Designing a minibinder for the EIIB domain of a lactose transporter

The target is the PTS EIIB type-3 domain of the PTS system lactose-specific EIICB component from Staphylococcus aureus.

Target sequence: QTNVLVLCAGGGTSGLLANALNKAAEEYHVPVKAAAGGYGAHMDIMKEYQLIILAPQVASNYEDIKQDTDRLGIKLAKTQGAEYIKLTRDGQAALDFVQQQFEN

Starting binder sequence: MSELMKKFLEKLREQLENMPKWIIEFIEELEKSSPKEREDIRRLLIKMAIEQIEQMIKQFEEVKEEEKEEKEKQ

Predicted complex (target, then binder):
Amino acid sequence: QTNVLVLCAGGGTSGLLANALNKAAEEYHVPVKAAAGGYGAHMDIMKEYQLIILAPQVASNYEDIKQDTDRLGIKLAKTQGAEYIKLTRDGQAALDFVQQQFEN
Amino acid sequence: MSELMKKFLEKLREQLENMPKWIIEFIEELEKSSPKEREDIRRLLIKMAIEQIEQMIKQFEEVKEEEKEEKEKQ
């Protein structure tokens, strides 16, 4: 199972993408489980995840968090506004986005 | 000014510099979207902007409280 953490500013709005991922994962029988979280609070739980996705609100933190994710072997992605909107509205695209982070 | 507050203000400045960038991206997407999609995108933009501002305020209050606690221990 691939555990995915979606980070936004306060931990609320990232639930939209996390829910889109979980709904699509159930529908297509893909072993992906997503959770929502707020940037900052992630430090205690990030070891539980294989991929962290930064919402646009916190995309500027990419280089800061990358130091930790590289050290822990966690994949890191950031999203821009148009991309984030698409992923929240299209669960299959969201699953494809997740899978792409583990490909070369 | 305390070192805690200085560090927080540096991070706050970075957040404020980034915020127009993602908001402008959402505005550009609104301009391209159909009338049906436009309402959903508008609501998401507003929720995300409000959430970010509320988190900045919360963090500021937390730093103030931490400063107060440090002074009381001295």
């Amino acid at each position: 199972q691939t555990n995915v953490l979606v980070l936004c500013a306060g931990g609320g709005t990232s639930g939209l993408l996390a829910n889109a991922l979980n709904k699509a994962a159930e529908e297509y029988h893909v072993p992906v489980k997503a959770a929502a979280g707020g940037y900052g609070a992630h430090m205690d739980i990030m070891k539980e995840y294989q991929l962290i996705i930064l919402a646009p609100q916190v995309a500027s933190n990419y280089e800061d968090i990358k130091q930790d994710t590289d050290r822990l072997g966690i994949k890191l992605a950031k999203t821009q506004g148009a991309e984030y909107i698409k992923l929240t509205r299209d669960g299959q695209a969201a699953l494809d986005f997740v899978q792409q982070q583990f490909e070369n | 000014m305390s070192e805690l507050m200085k560090k927080f203000l540096e991070k706050l400045r970075e957040q404020l510099e980034n915020m127009p960038k993602w908001i402008i991206e959402f505005i550009e997407e609104l301009e391209k979207s159909s009338p049906k999609e436009r309402e959903d995108i508008r609501r998401l933009l507003i929720k995300m902007a409000i959430e970010q501002i509320e988190q900045m305020i919360k963090q500021f209050e937390e730093v103030k409280e931490e400063e107060k606690e440090e002074k009381e221990k001295q």

Every structure and outcome here is a computed prediction, and none has been tested in the laboratory.

What happens when the starting binder takes F26->K in its first helix and Q52->P in its second? The modelled interface deteriorates sharply, so the start remains the parent, the best design so far. In the parent, F26 rests on target G81 and I85, while Q52 lies against target A9 and hydrogen bonds to the backbone of target Q57. The mutant cannot be placed reliably. A charge on a hydrophobic patch or a proline within a helix could each explain that.

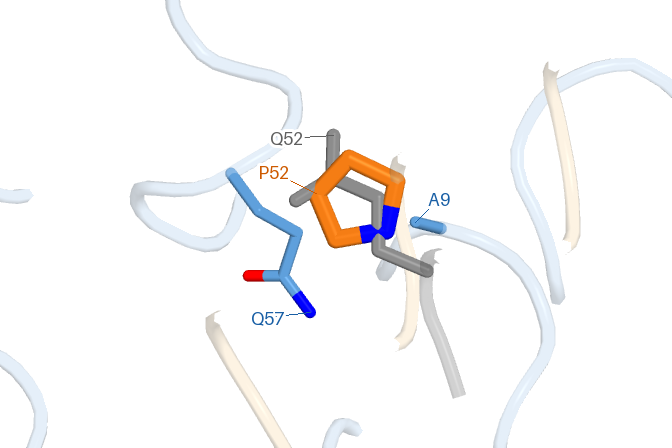
Binder Q52->P near target A9 and Q57, with the old side chain gray, the new one orange and target residues blue. Dashes in these pictures mark polar contacts in a single prediction; the text counts only contacts that most of the models share.

How does the binder fare with E51->Y and Q52->Y? It underperforms badly in silico. The parent's E51 hydrogen bonds to the backbone of target G12 and T13 and to the side chains of target T13 and Q57. A carboxylate suits the backbone NH groups where a glycine-rich loop enters a helix, and tyrosine probably cannot imitate it. No dependable binding arrangement emerges, though either mutation could be responsible.

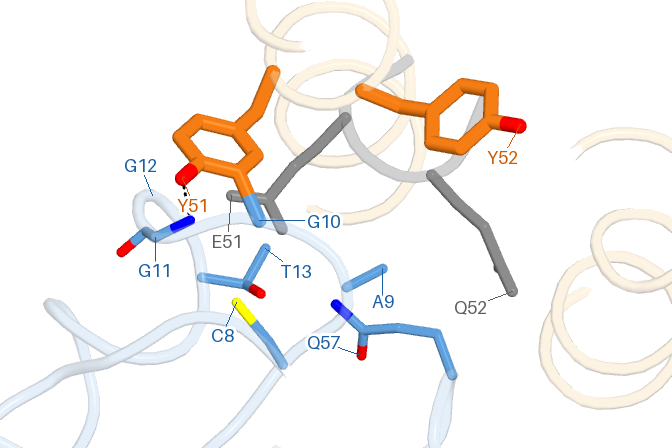
Binder E51->Y and Q52->Y beside target C8 through T13 and Q57.

What comes of pairing N18->Q with D40->A? This mutant underperforms the parent in silico. The longer Q18 still meets target S60 but lacks the hydrogen bonds that N18 makes to the backbone of target P56 and Q57. Alanine at binder position 40 gives up the salt bridge to target R89. Both mutations remove polar contacts, and their costs cannot be separated.

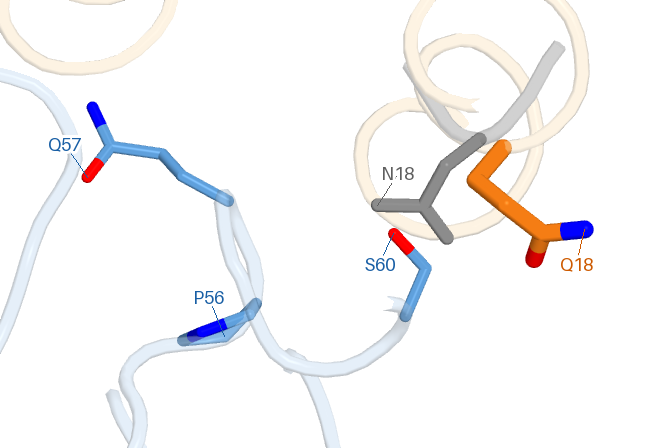
Binder N18->Q with target P56, Q57 and S60.

What if the first helix carries F26->Y and E29->F? The modelled interface deteriorates greatly. Binder F26 and E29 together cover G81, A82 and I85 on a target helix, whereas the mutant has no well-defined placement. The added hydroxyl and ring may crowd this close fit, but there are no reliable new contacts to confirm it.

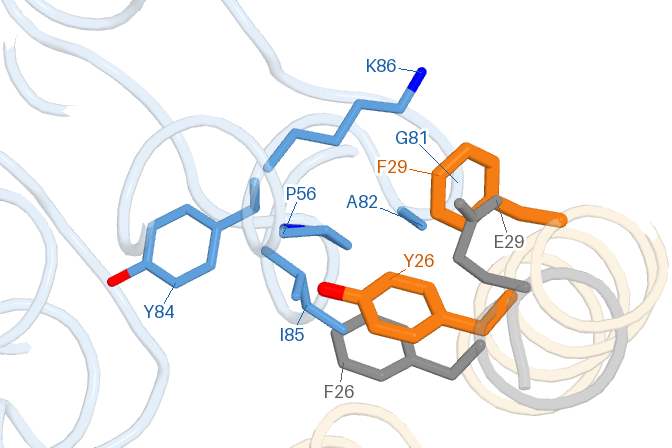
Binder F26->Y and E29->F with target residues including G81, A82 and I85.

What do E14->A, E37->A and Q55->L do together? The modelled interface improves, and this mutant becomes the parent. Binder A14 removes a negative charge near target D64. Binder L55 lies against target A9 and Y39, where Q55 meets A9 and G10, and position 37 only grazes target R89 either way. Binder E25 and E51 gain hydrogen bonds to the backbone of target A82 and G10, respectively, while N18 loses its bond to target Q57. Less repulsion and better hydrophobic packing are plausible causes, though neither is isolated.

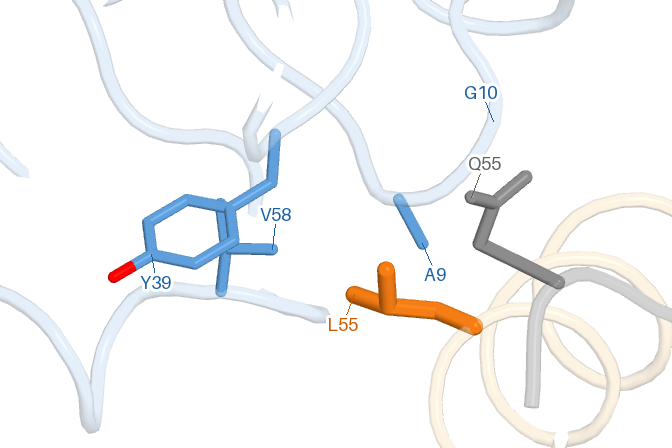
Binder Q55->L among target A9, G10, Y39 and V58.

How does the new parent respond to E25->Q, E51->Y and Q52->T? Its modelled interface deteriorates severely. All three original side chains hydrogen bond to target backbone: binder E25 to G81 and A82, binder E51 to G10, G12 and T13, and binder Q52 to Q57. The mutant finds no convincing position, probably because several anchors change at once.

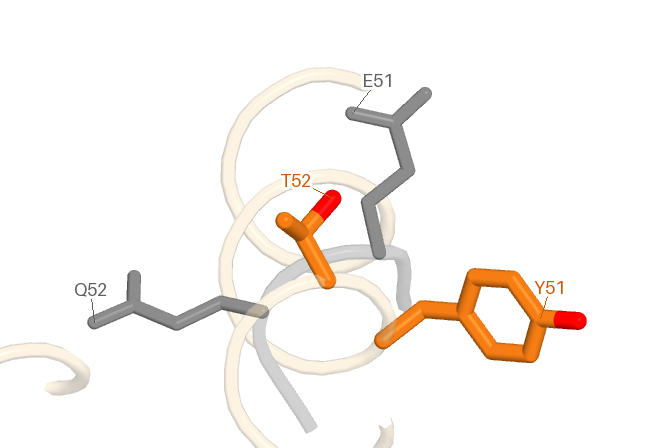
Binder E51->Y and Q52->T, with the old binder laid onto the new pose.

What follows from K11->Y with E25->I? In silico, the mutant underperforms by a wide margin. Binder K11 forms a salt bridge with target D64, whereas Y11 merely brushes target N61. The I25 side chain cannot hydrogen bond to target G81 and A82, and binder N18 also lets go of target P56 and S60. New contacts, including a hydrogen bond from binder Q15 to target S60, apparently fail to compensate.

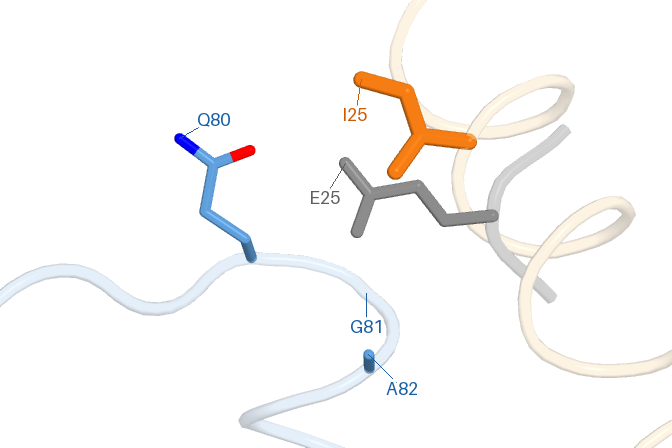
Binder E25->I near target Q80, G81 and A82.

Where do Q52->F, K71->A and K73->A leave the design? The modelled interface deteriorates markedly. Binder F52 still leans on target Q57 but cannot make glutamine's hydrogen bond to its backbone. Binder K32 also ends up near the like charge of target K86. Neither replaced lysine has a lasting target contact, so position 52 is the likeliest cause.

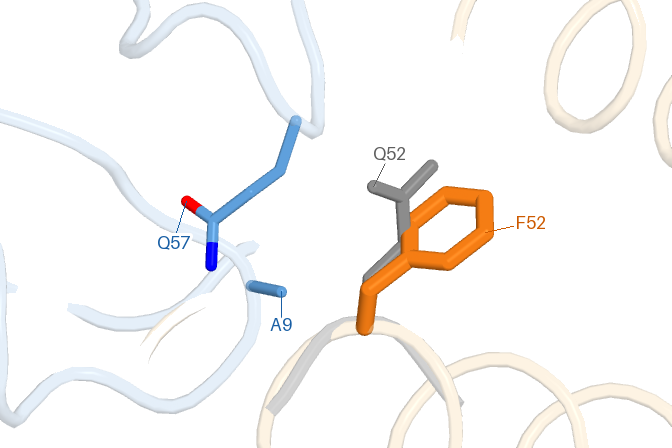
Binder Q52->F next to target A9 and Q57.

What is the effect of K47->A and K73->S? The mutant slightly outperforms the parent in silico and takes its place. Binder position 47 skims target T13 before and after, and position 73 has no stable contact with the target. The contacts do not explain this small gain.

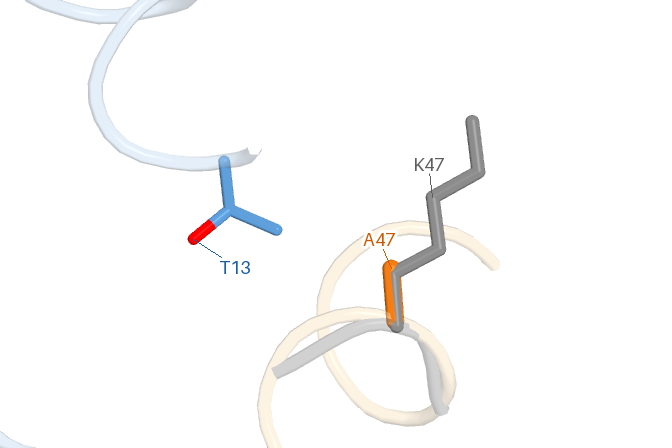
Binder K47->A beside target T13.

Does anything change with K11->N and the reversion A37->E? The modelled interface holds about level, and the parent is kept. Binder position 11 trades its salt bridge with target D64 for a hydrogen bond to target N61, while E37 forms a salt bridge with target R89. The gain and loss may cancel, or both may matter little.

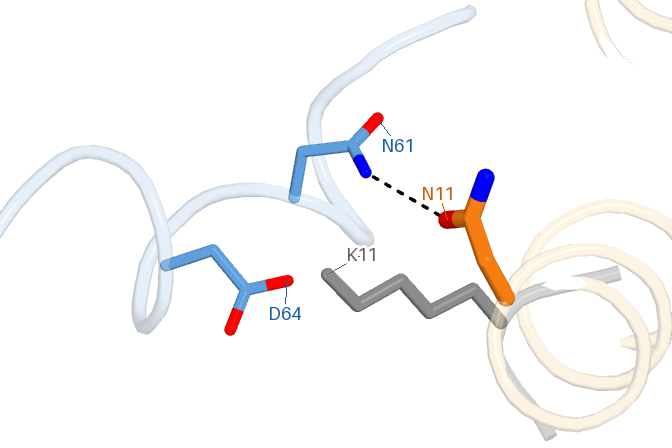
Binder K11->N with target N61 and D64.

What about A49->I and K58->R in the second helix? The mutant performs much like the parent in silico and is not carried forward. Binder position 49 makes no persistent target contact in either form. Binder R58 reaches the backbone of target Y39 with a hydrogen bond that the lysine lacks, so an extra bond need not mean a better design.

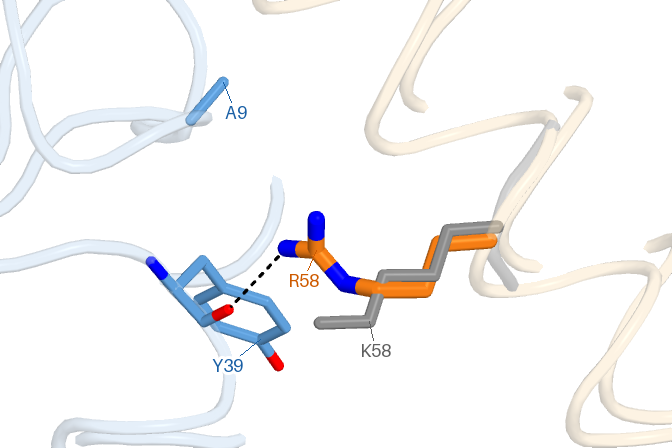
Binder K58->R near target A9 and Y39.

How do A14->Y and E51->Y play out? The modelled interface deteriorates drastically. Binder A14 hardly reaches target S60, but E51 is hydrogen bonded to the target's glycine-rich loop and the adjoining helix. As with the earlier Y51 mutants, no trustworthy placement results, this time with Q52 intact. That points to position 51, although the bulk of Y14 may contribute.

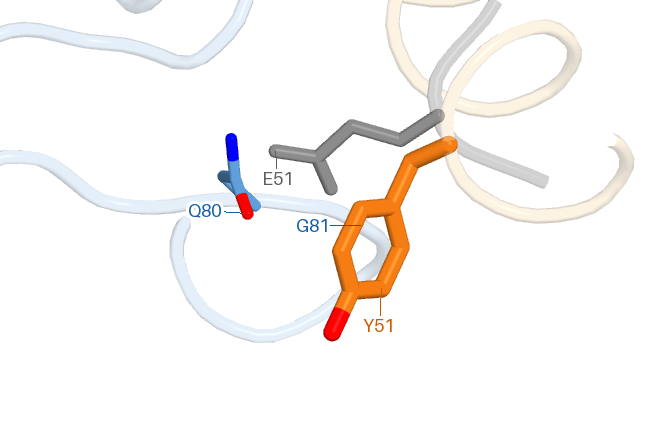
Binder E51->Y with target Q80 and G81, the old binder laid onto the new pose.

What results from E25->F and A37->L? This pair underperforms heavily in silico. Binder F25 settles against target Q80 without glutamate's bonds to G81 and A82, and L37 lies along target R89. The binder also loses the K11 salt bridge to target D64 and the N18 hydrogen bond to target P56. The new packing seems a poor exchange for these polar contacts.

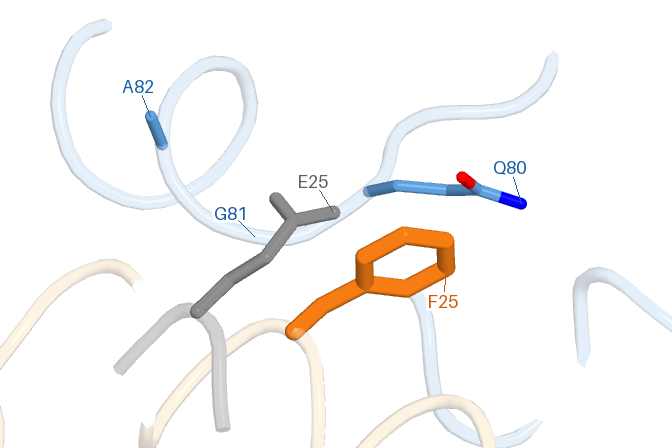
Binder E25->F beside target Q80, G81 and A82.

What happens with P35->G in the binder's loop and K36->E at the start of its second helix? The modelled interface improves a little, making this the new parent. Neither position steadily touches the target, before or after, so the contacts offer no explanation. A more flexible turn, or a favorable negative charge at the helix's amino end, might help the binder's own fold.

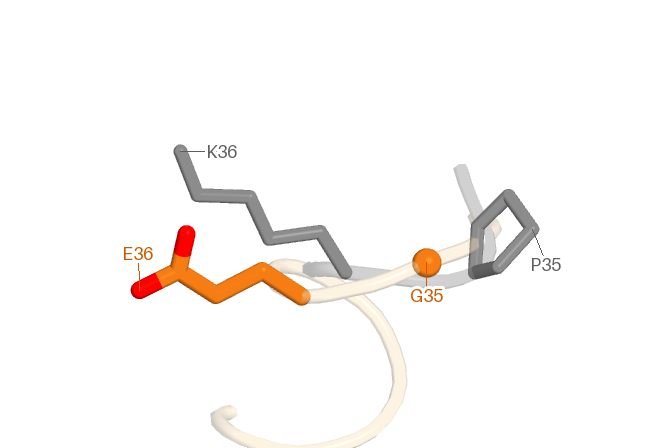
Binder mutations P35->G and K36->E in close-up.

How does a mutant with A14->H, E25->L and A47->L compare? It falls far short of the parent in silico. Binder H14 now rests on target S60, and L47 remains at the fringe of target T13. Binder L25 keeps contact with target G81 but loses the backbone hydrogen bonds, while E29 slips off target A82. This suggests that filling the space at position 25 is not enough.

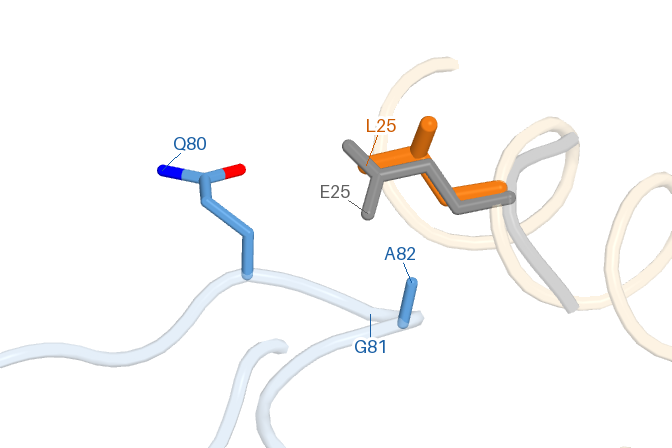
Binder E25->L with target Q80, G81 and A82.

What does Q52->F do alongside Q59->E? The modelled interface deteriorates steeply. Binder position 59 scarcely meets target Y39 in either form, while F52 again touches target Q57 without bonding to its backbone. Similar outcomes for F52 with different partners strengthen the inference that glutamine's hydrogen bond, or its slimmer shape, matters here.

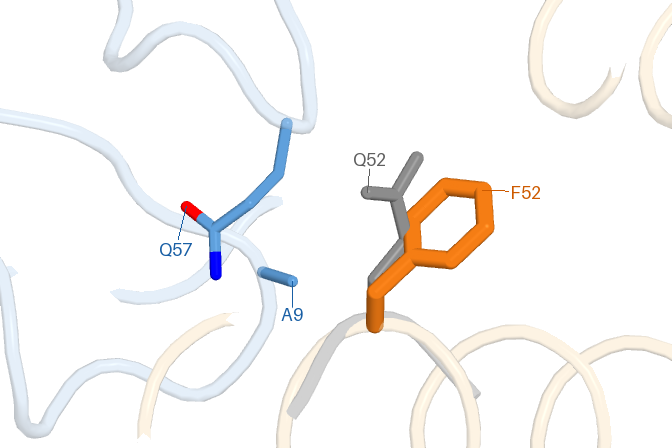
Binder Q52->F with target A9 and Q57.

And if K11->Y is combined with E25->G? The mutant greatly underperforms in silico. Binder Y11 lies against target N61 and hydrogen bonds to it, replacing the salt bridge to target D64. Binder G25 has no side chain to offer the backbone of target G81 and A82, and may also loosen its own helix. Loss of the glutamate is the common thread among position 25 mutants, though Y11 may share the blame.

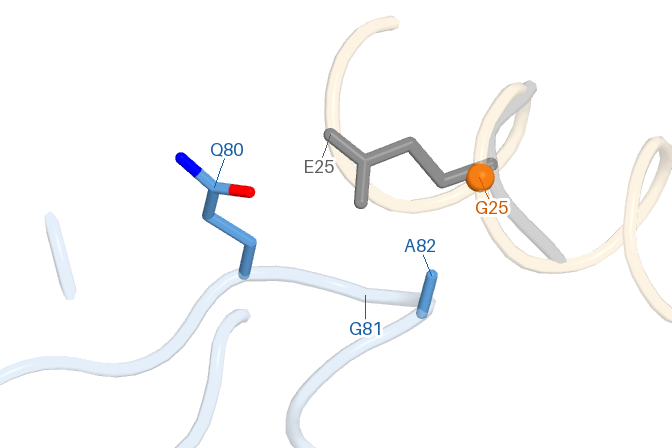
Binder E25->G near target Q80, G81 and A82.

What do A14->P, E31->K and K71->A bring? The modelled interface deteriorates, and the parent stays. Like alanine, binder P14 only grazes target S60, and positions 31 and 71 have no lasting target contact. However, binder K11 loses its salt bridge to target D64, and L44 loses contact with target T13. Proline may distort the first helix enough to disturb them.

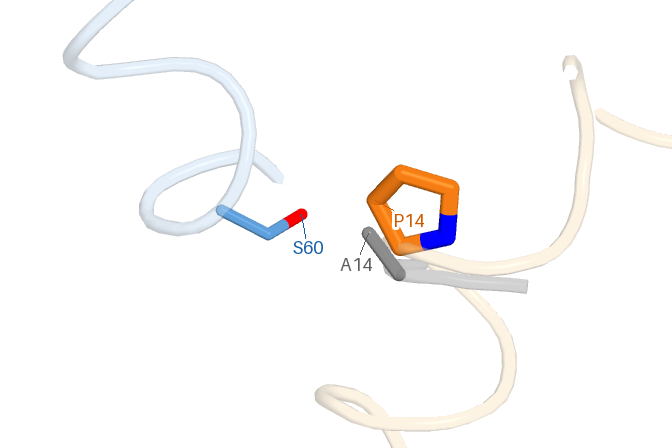
Binder A14->P beside target S60.

The best design overall carries E14->A, P35->G, K36->E, E37->A, K47->A, Q55->L and K73->S. It far outperforms the start in silico, and its interface is predicted with confidence.

Final binder sequence: MSELMKKFLEKLRAQLENMPKWIIEFIEELEKSSGEAREDIRRLLIAMAIEQIELMIKQFEEVKEEEKEEKESQ

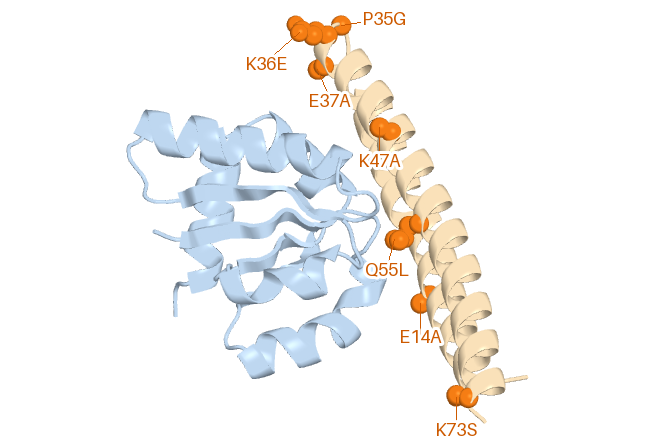
The final complex, with the target pale blue, the binder pale orange and side chains that differ from the start as orange spheres.

What, then, does this target want from a binder? The predictions favor polar side chains that hydrogen bond to its exposed backbone: a glutamate at binder position 51 for target G10, G12 and T13, a glutamate at 25 for target G81 and A82, and a glutamine at 52 for target Q57. Both glutamates sit at the start of a target helix, where free NH groups suit a negative charge. Every mutant that replaces one of these three residues underperforms greatly in silico, although none changes it alone.

Around these anchors, the modelled interface keeps large hydrophobic side chains. Binder W22 and M48 cover target P56 and Q57, binder F26 and I41 meet target I85, and binder L44 meets target T13 and L16. Of these, only F26 is varied, and the predictions favor keeping it along with nearby E29. They also favor retaining binder N18 by target P56 and D40 by target R89, which are changed only as a pair. Leucine at 55 against target A9 and Y39 and a small neutral residue at 14 near target D64 belong to the clearest gain. The salt bridge from binder K11 appears replaceable, at least when E37 supplies another.

The predictions disfavor exchanging the polar anchors for aromatic or other hydrophobic side chains, even ones that still touch the target, and placing proline within either binder helix.